The binder covered a surface of a secreted response regulator receiver from Salinibacter, formed by exposed helices and neighbouring loops, with hydrophobic side chains lying among charged ones. All structures were modelled, and every effect on binding was a computational judgement of the predicted interface rather than a measurement.

Target sequence: MFMLSASSSSTSASSASLLLVDDDPVMQSFVSRLLAPDYDVAVVGEAEAALERLRRHRPDAILLDLNLPETDGHALLEQLQSSDGLDEIPVMVLSGRDGSDERVTSLRLGAQDHLNKPFNPEELQERLSLLL

Starting binder: MKIKVDFDGKIVEIDSDLNGYSAVKIKIDDNTFVNVNRAKDFILIQFSYDDGNIFFEQGGEYIDKEDFSEEHAKIIAEKYKEFKKKVEELLAQ

Here is the predicted structure of the unmutated complex.
Amino acid sequence: MFMLSASSSSTSASSASLLLVDDDPVMQSFVSRLLAPDYDVAVVGEAEAALERLRRHRPDAILLDLNLPETDGHALLEQLQSSDGLDEIPVMVLSGRDGSDERVTSLRLGAQDHLNKPFNPEELQERLSLLL
Amino acid sequence: MKIKVDFDGKIVEIDSDLNGYSAVKIKIDDNTFVNVNRAKDFILIQFSYDDGNIFFEQGGEYIDKEDFSEEHAKIIAEKYKEFKKKVEELLAQ
């Protein structure tokens, strides 16, 4: 007698770690709750805080909101891609601005994926699972 | 459950199930939108302004579906007024 369904998936034994870079407390709460069942989510609100945290802890992926205080989120993305050791971390961009130009720019700067807001939460989850 | 939210005189009805959609973008005026995302048990409401030069985005409310109520409609409307004030400040710069 074999319990394949009892194969508590190894995914439930350990969670991938994510860094959310987004200054909006409401979005921070929404994304953290949406993803917490499956991931260990850390949140920072500014590009400098993101870089400081990345120096101490490498997440399995970054969710990057382009609308950040003090800096253009594209600048952070570009800096991640030019930084030794950080350029290997997959980045999914979340953007409130519509248009193929924004998406092309993000992908050209090295983002692995790009989602427009408002997004389908299930689509975010599926695309994130494909990054990892 | 449905609530009606007053966005500066425009009354918008929001259903906690978004009439089956997972994401809705509601136009308030030429440059202003209310973005709603529906997860299984909770909803995100955000505001965005985009006139081609200035882009500004701010969260309005994060709501459990069980708590969807007229009190939250008032909170969302108040957050929208705060959002619009910030947009006006940005445009004045």

The binder laid a β-sheet across the target's V26, M27, F30 and P118, with salt bridges to the target's R33, R97, D98 and K117. Each variant was made from, and compared with, the parent sequence, meaning the best design up to that point. All swaps were in the binder.

K25V with G59Y — predicted call: much worse. No reliable pose emerged. In the parent, strand residue K25 had paired with the target's D98 and rested on P118, while the backbone of G59 hydrogen-bonded to the target's D24. Valine could not keep the salt bridge, and tyrosine may have crowded the close backbone approach.

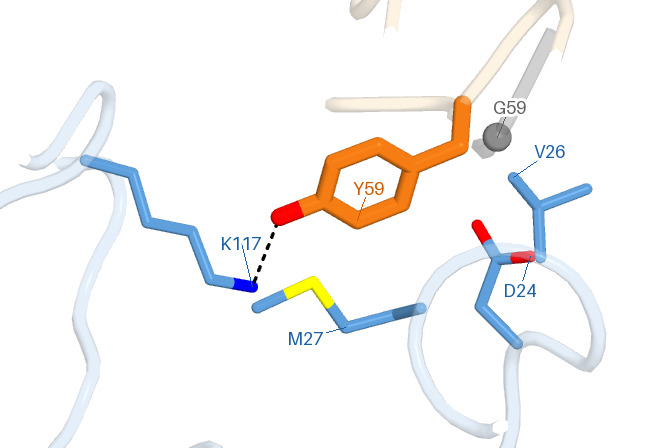
G59Y near the target's D24, V26, M27 and K117, with the old residue gray, the new one orange and the target's residues blue. Each close-up shows one of several predicted models, with close polar atoms joined by dashes; the text counts only contacts that most of the models share.

When A39W, D41E, L44F and F55Q were introduced, predicted binding weakened sharply. Tryptophan at loop position 39 added the target's L34 to alanine's contacts, but the binder's F42 lost its packing on the target's F30, R33 and L34, suggesting that added bulk displaced it. F44 kept leucine's partners, E41 made no lasting contact, and Q55 hydrogen-bonded to the target's R97 while giving up packing on N67 and G96.

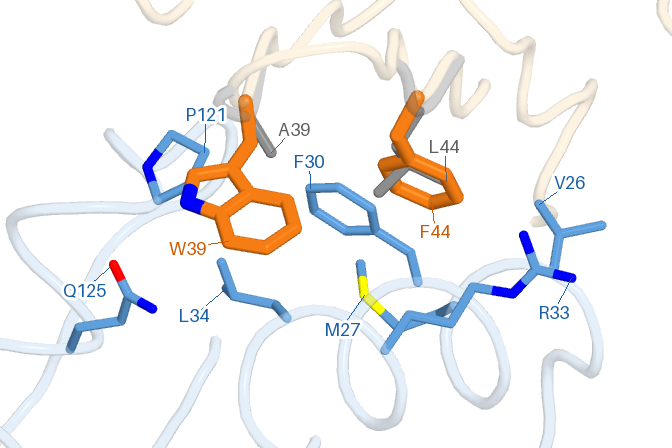
A39W and L44F beside the target's V26, M27, F30, L34 and P121.

A39Y, G52K, E61H and Y62H: computed binding deteriorated greatly. Strand residue Y62 had lain on the target's S29, F30 and R33 and hydrogen-bonded to R33, whereas histidine only grazed that helix. Y39 reached no new partner, K52 and H61 contributed little, and the binder's N37 and S22 lost packing on the target's P118 and N120, respectively.

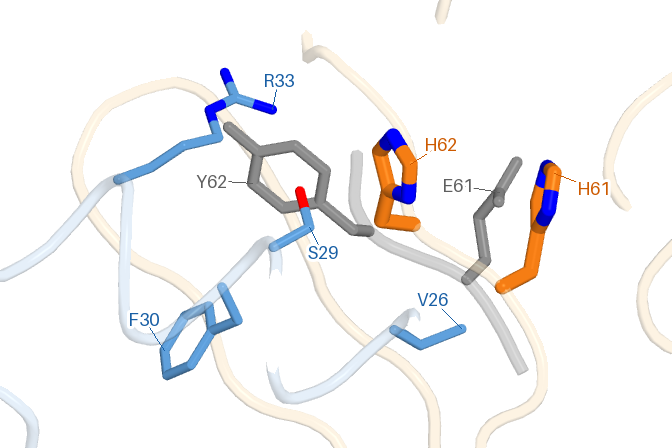
Y62H and E61H with the target's V26, S29, F30 and R33.

Due to A39L, F55N, E57Q and E61R, the predicted interaction was severely undermined. The complex could not be placed with confidence. Glutamine removed the charge that had paired strand residue E57 with the target's K117, and asparagine replaced the ring that had covered the target's N67, G96 and R97. Either loss, or the larger residue at 39, could have mattered.

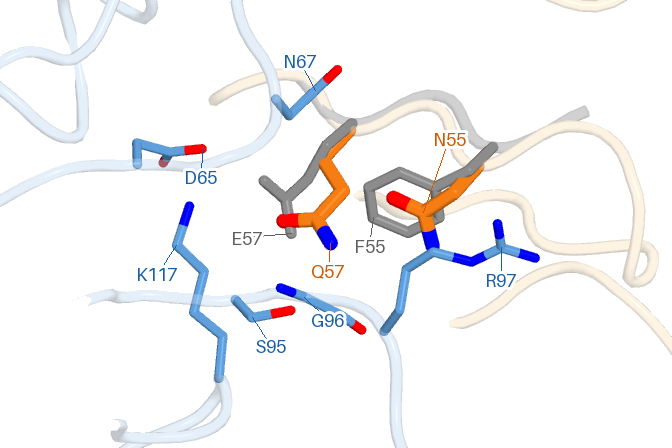
E57Q and F55N laid onto the parent's pose, near the target's D65, N67, G96, R97 and K117.

For G60D with E61Y, the predicted call was much worse. Both strand positions only brushed the target's V26, before and after, but the binder's Q46 lost its hydrogen bond to the target's D24. Replacing a glycine may have altered the strand, although the contacts hardly explained so large a drop.

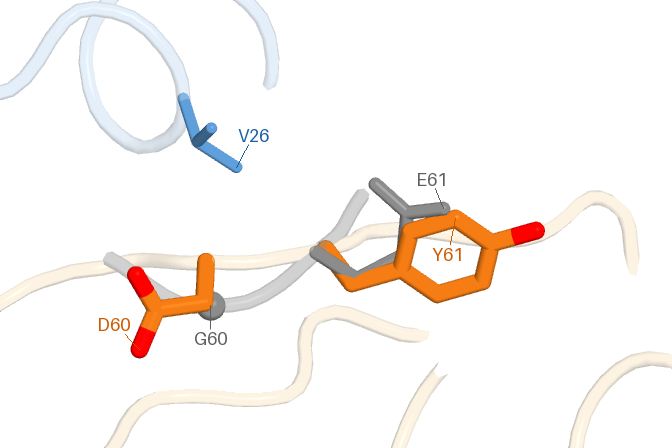
E61Y and G60D beside the target's V26.

When G52N and Y62L were introduced, predicted binding improved. Leucine kept tyrosine's packing on the target's S29 and F30 without its contacts to R33, so that hydrogen bond appeared dispensable. Loop position 52 stayed marginal to the target's R97, and the binder's S22 and A39 each lost some packing. A compact hydrophobic side chain may have suited the helix better, though no new contact accounted for the gain. Both swaps entered the parent sequence.

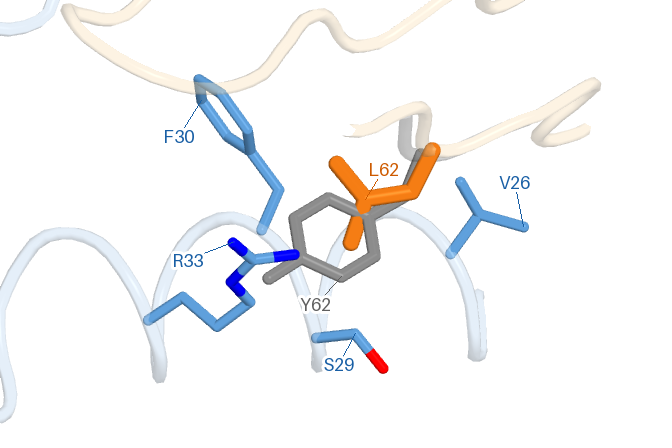
Y62L against the target's V26, S29, F30 and R33.

With A23L, K25E, L44Y and D64Q, modelled binding deteriorated steeply. No dependable pose remained. K25E put a negative charge where lysine had paired with the target's D98, and D64Q neutralised the partner of the target's R33. The other swaps enlarged strand residues already in contact, A23 with the target's P118 and F119, and L44 with V26, M27 and F30.

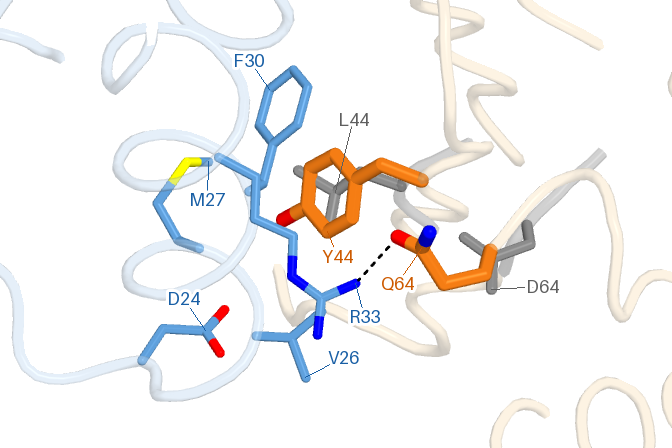
L44Y and D64Q with the target's V26, M27, F30 and R33.

Due to N37F and Q58K, the computed interaction was heavily undermined. The pose became uncertain. Strand residue N37 had touched the target's F30 and P118 and hydrogen-bonded to the backbone of F119, a bond phenylalanine's side chain could not make. Q58 had only skimmed the target's D24, but its swap could not be cleared of blame.

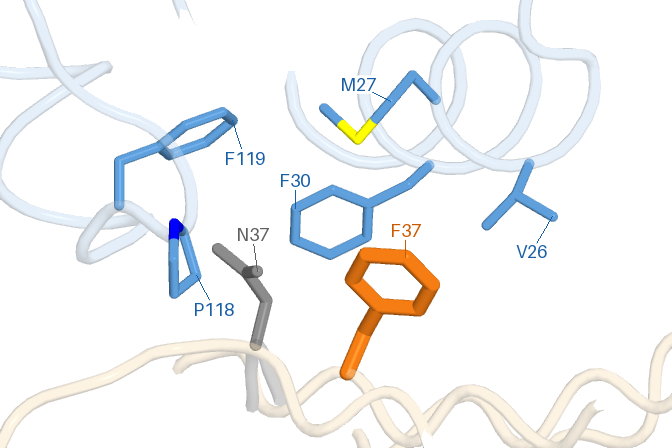
N37F among the target's M27, F30, P118 and F119.

A39T, I45M, D50R and E61R — predicted call: much worse. There was no trustworthy pose to inspect. D50R turned the salt-bridge partner of the target's R97 into a like charge, a plausible source of repulsion. Threonine added a branch where A39 had met the target's P121, while positions 45 and 61 had been peripheral.

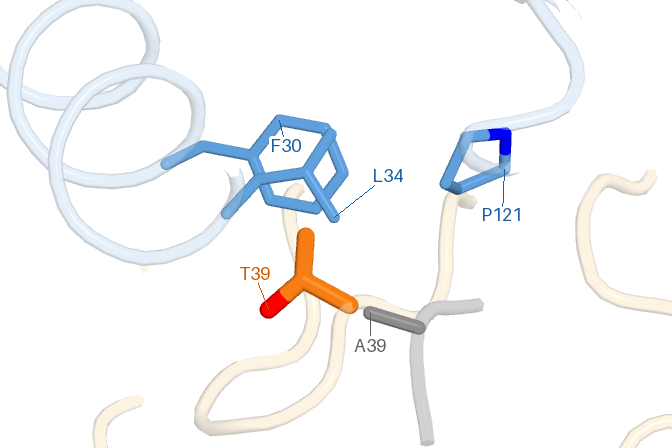
A39T laid onto the parent's pose, beside the target's F30, L34 and P121.

When N37Q and L44A were introduced, predicted binding strengthened. The longer glutamine kept the hydrogen bond to the backbone of the target's F119 and added packing on that residue. Alanine gave up the target's V26 and M27 but retained F30, while the binder's A39 regained F30 and Q46 reached M27. Trimming the middle of the sheet may have let its neighbours settle closer. Both swaps were carried forward.

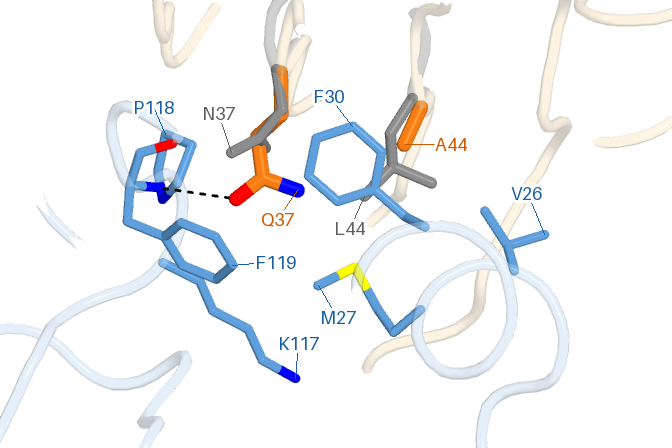
N37Q and L44A with the target's V26, M27, F30, P118 and F119.

Y21L, V24F, A44L and F55K: predicted binding deteriorated. Restored L44 recovered the target's V26 and M27, but the neighbouring contacts just gained by A39 and Q46 disappeared, consistent with leucine acting as a spacer. L21 lost the loop's packing on the target's P121 and E122, and F24 remained marginal. K55 hydrogen-bonded to the backbone of the target's G96, but left N67 and brought a positive charge beside R97.

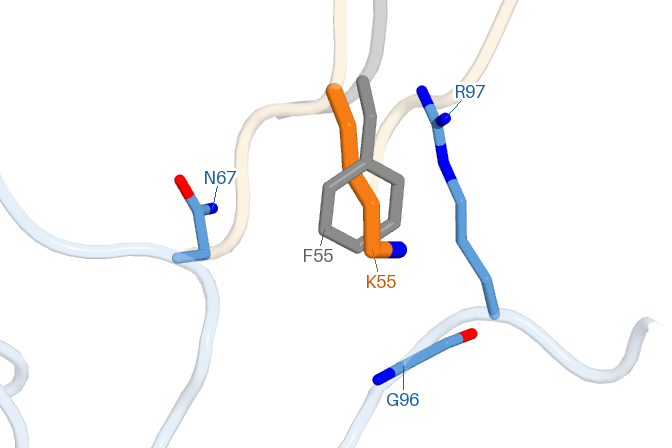
F55K beside the target's N67, G96 and R97.

Due to I45T and D64L, the modelled interaction was badly undermined. No convincing pose was found. Leucine could not replace D64's salt bridge to the target's R33, which seemed the likelier cause. However, I45 had scarcely met the target and may have supported the binder's own fold.

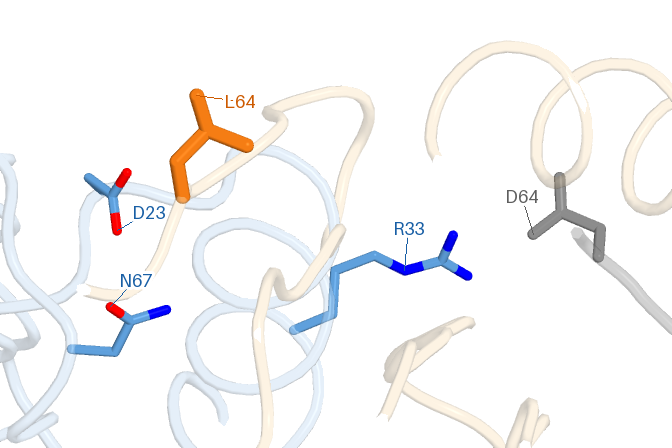
D64L laid onto the parent's pose, with the target's D23, R33 and N67.

For Q46M with F55A, the predicted call was no real difference. Methionine traded the hydrogen bond to the target's D24 for packing on V26, keeping M27. Alanine lost the ring's packing, but its backbone hydrogen-bonded to the target's N67. Elsewhere in the binder, Y21 and G59 lost contacts and S22 regained one. Gains and losses may have cancelled, and the parent sequence was retained.

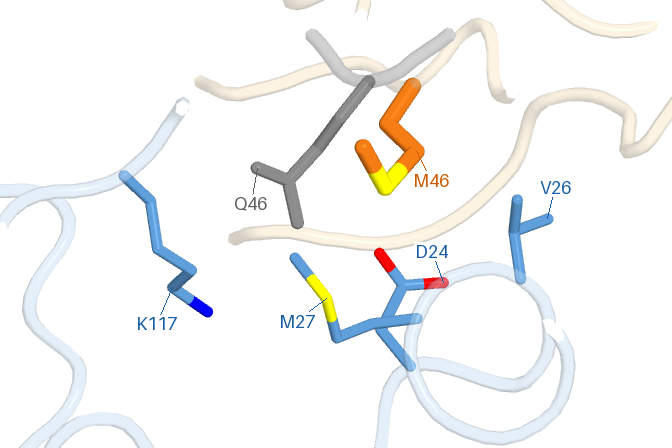
Q46M near the target's D24, V26, M27 and K117.

When F55L and E57R were introduced, predicted binding fell sharply. E57 had paired with the target's K117 while sitting near the like-charged D65. Arginine reversed this, pairing with D65 and facing K117. L55 still touched the target's N67 and R97, but the binder's Y21 lost its packing and A23 left the target's F119. As position 55 had tolerated alanine alongside Q46M, the charge reversal was the stronger suspect.

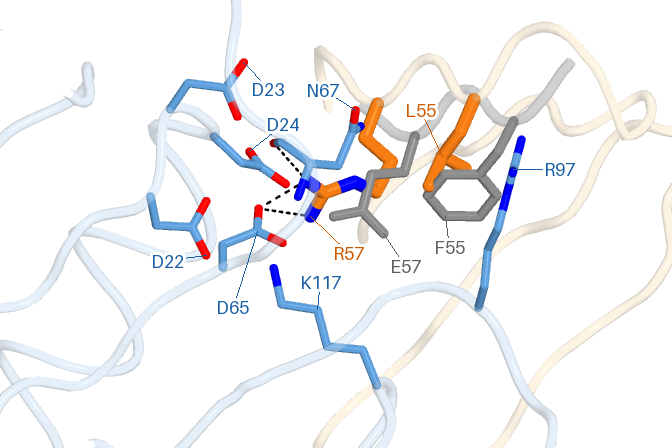
E57R and F55L with the target's D65, N67, R97 and K117.

With L18D and A39I, computed binding deteriorated substantially. Isoleucine reached beyond the target's F30 to L34 and P121, but the binder's F42 lost L34, echoing the apparent competition seen with tryptophan. Loop position 18 had no stable target contact in either form, although aspartate there could have disturbed the binder itself.

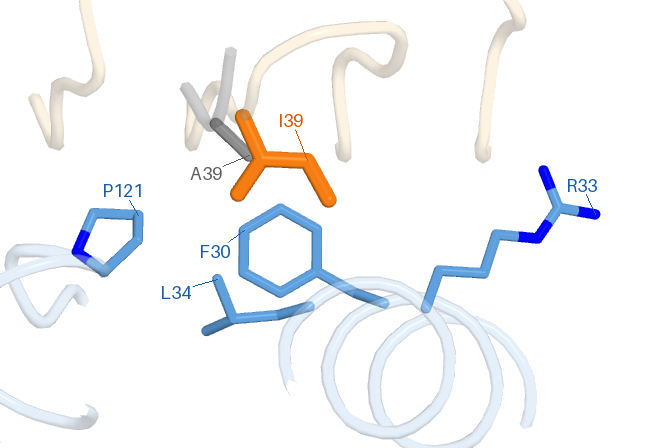
A39I beside the target's F30, R33, L34 and P121.

Due to S22H, A23W, Q37V and L62E, the predicted interaction was strongly undermined. The binder had no reliable placement. Tryptophan was probably too large where A23 had fitted against the target's P118 and F119, and valine lacked Q37's reach and hydrogen-bonding group. Glutamate put a charge where L62 had met the target's F30, while S22 had been at the fringe.

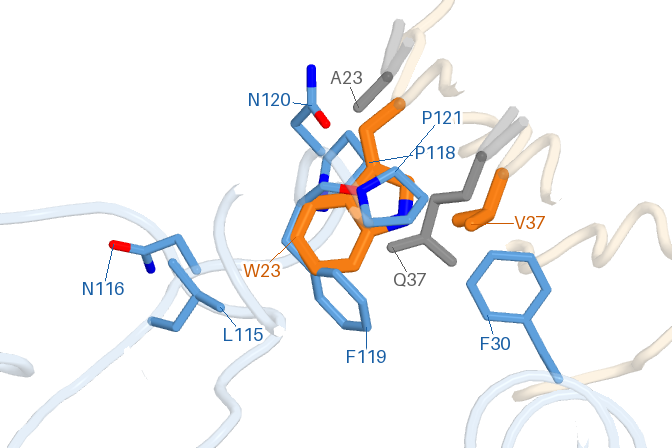
A23W and Q37V laid onto the parent's pose, near the target's F30, P118, F119 and N120.

Y21G, V24E, Q37Y and N52G — predicted call: better. Y37 gave up the hydrogen bond to the target's F119 but spanned M27, F30, P118 and F119. G21 exchanged side-chain packing for backbone hydrogen bonds to the target's N120 and E122, while E24 and G52 made little contact. The earlier result with N37F therefore did not rule out a ring, and the smaller A44 may now have left room for one. All four swaps were kept.

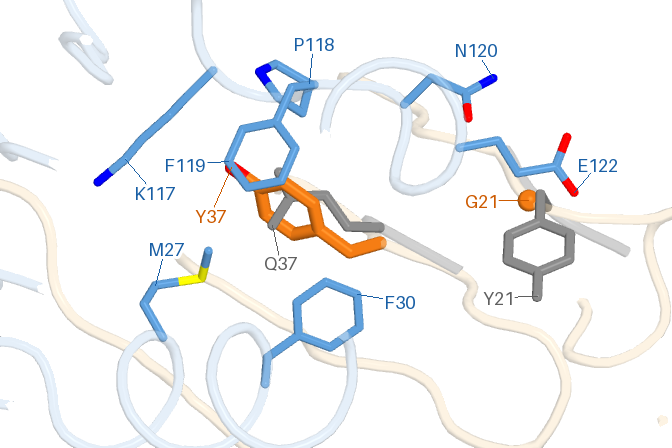
Q37Y and Y21G with the target's M27, F30, P118, F119, N120 and E122.

That variant was the best overall, with a confidently modelled interface and far better predicted binding than the start. It carried Y21G, V24E, N37Y, L44A and Y62L, with position 52 back at glycine.

Final binder: MKIKVDFDGKIVEIDSDLNGGSAEKIKIDDNTFVNVYRAKDFIAIQFSYDDGNIFFEQGGELIDKEDFSEEHAKIIAEKYKEFKKKVEELLAQ

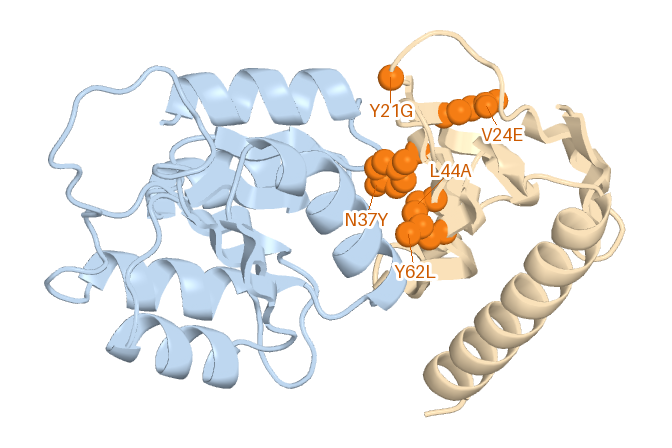
The whole final complex, with the target pale blue, the binder pale orange and the side chains that differ from the start as orange spheres.

The predictions favored a binder that surrounded the target's F30 with complementary sizes: tyrosine at 37 reaching across to P118 and F119, phenylalanine at 42, leucine at 62, and small alanines at 39 and 44. They also favored keeping A23 small against the target's P118, with glycines at 21 and 59 where the binder's backbone formed hydrogen bonds. Around this core, the binder's K25, D50, E57 and D64 matched the target's D98, R97, K117 and R33, respectively. Q46 and F55 completed the interface but could be replaced together at little predicted cost.

The changes to avoid were enlarging 23, 39 or 44, replacing the glycines at 59 or 60, and neutralising or reversing the four paired charges. Every variant that did so had poorer predicted binding, sometimes despite new contacts at the swapped position. Because swaps always came in groups, these preferences remained inferences from combinations.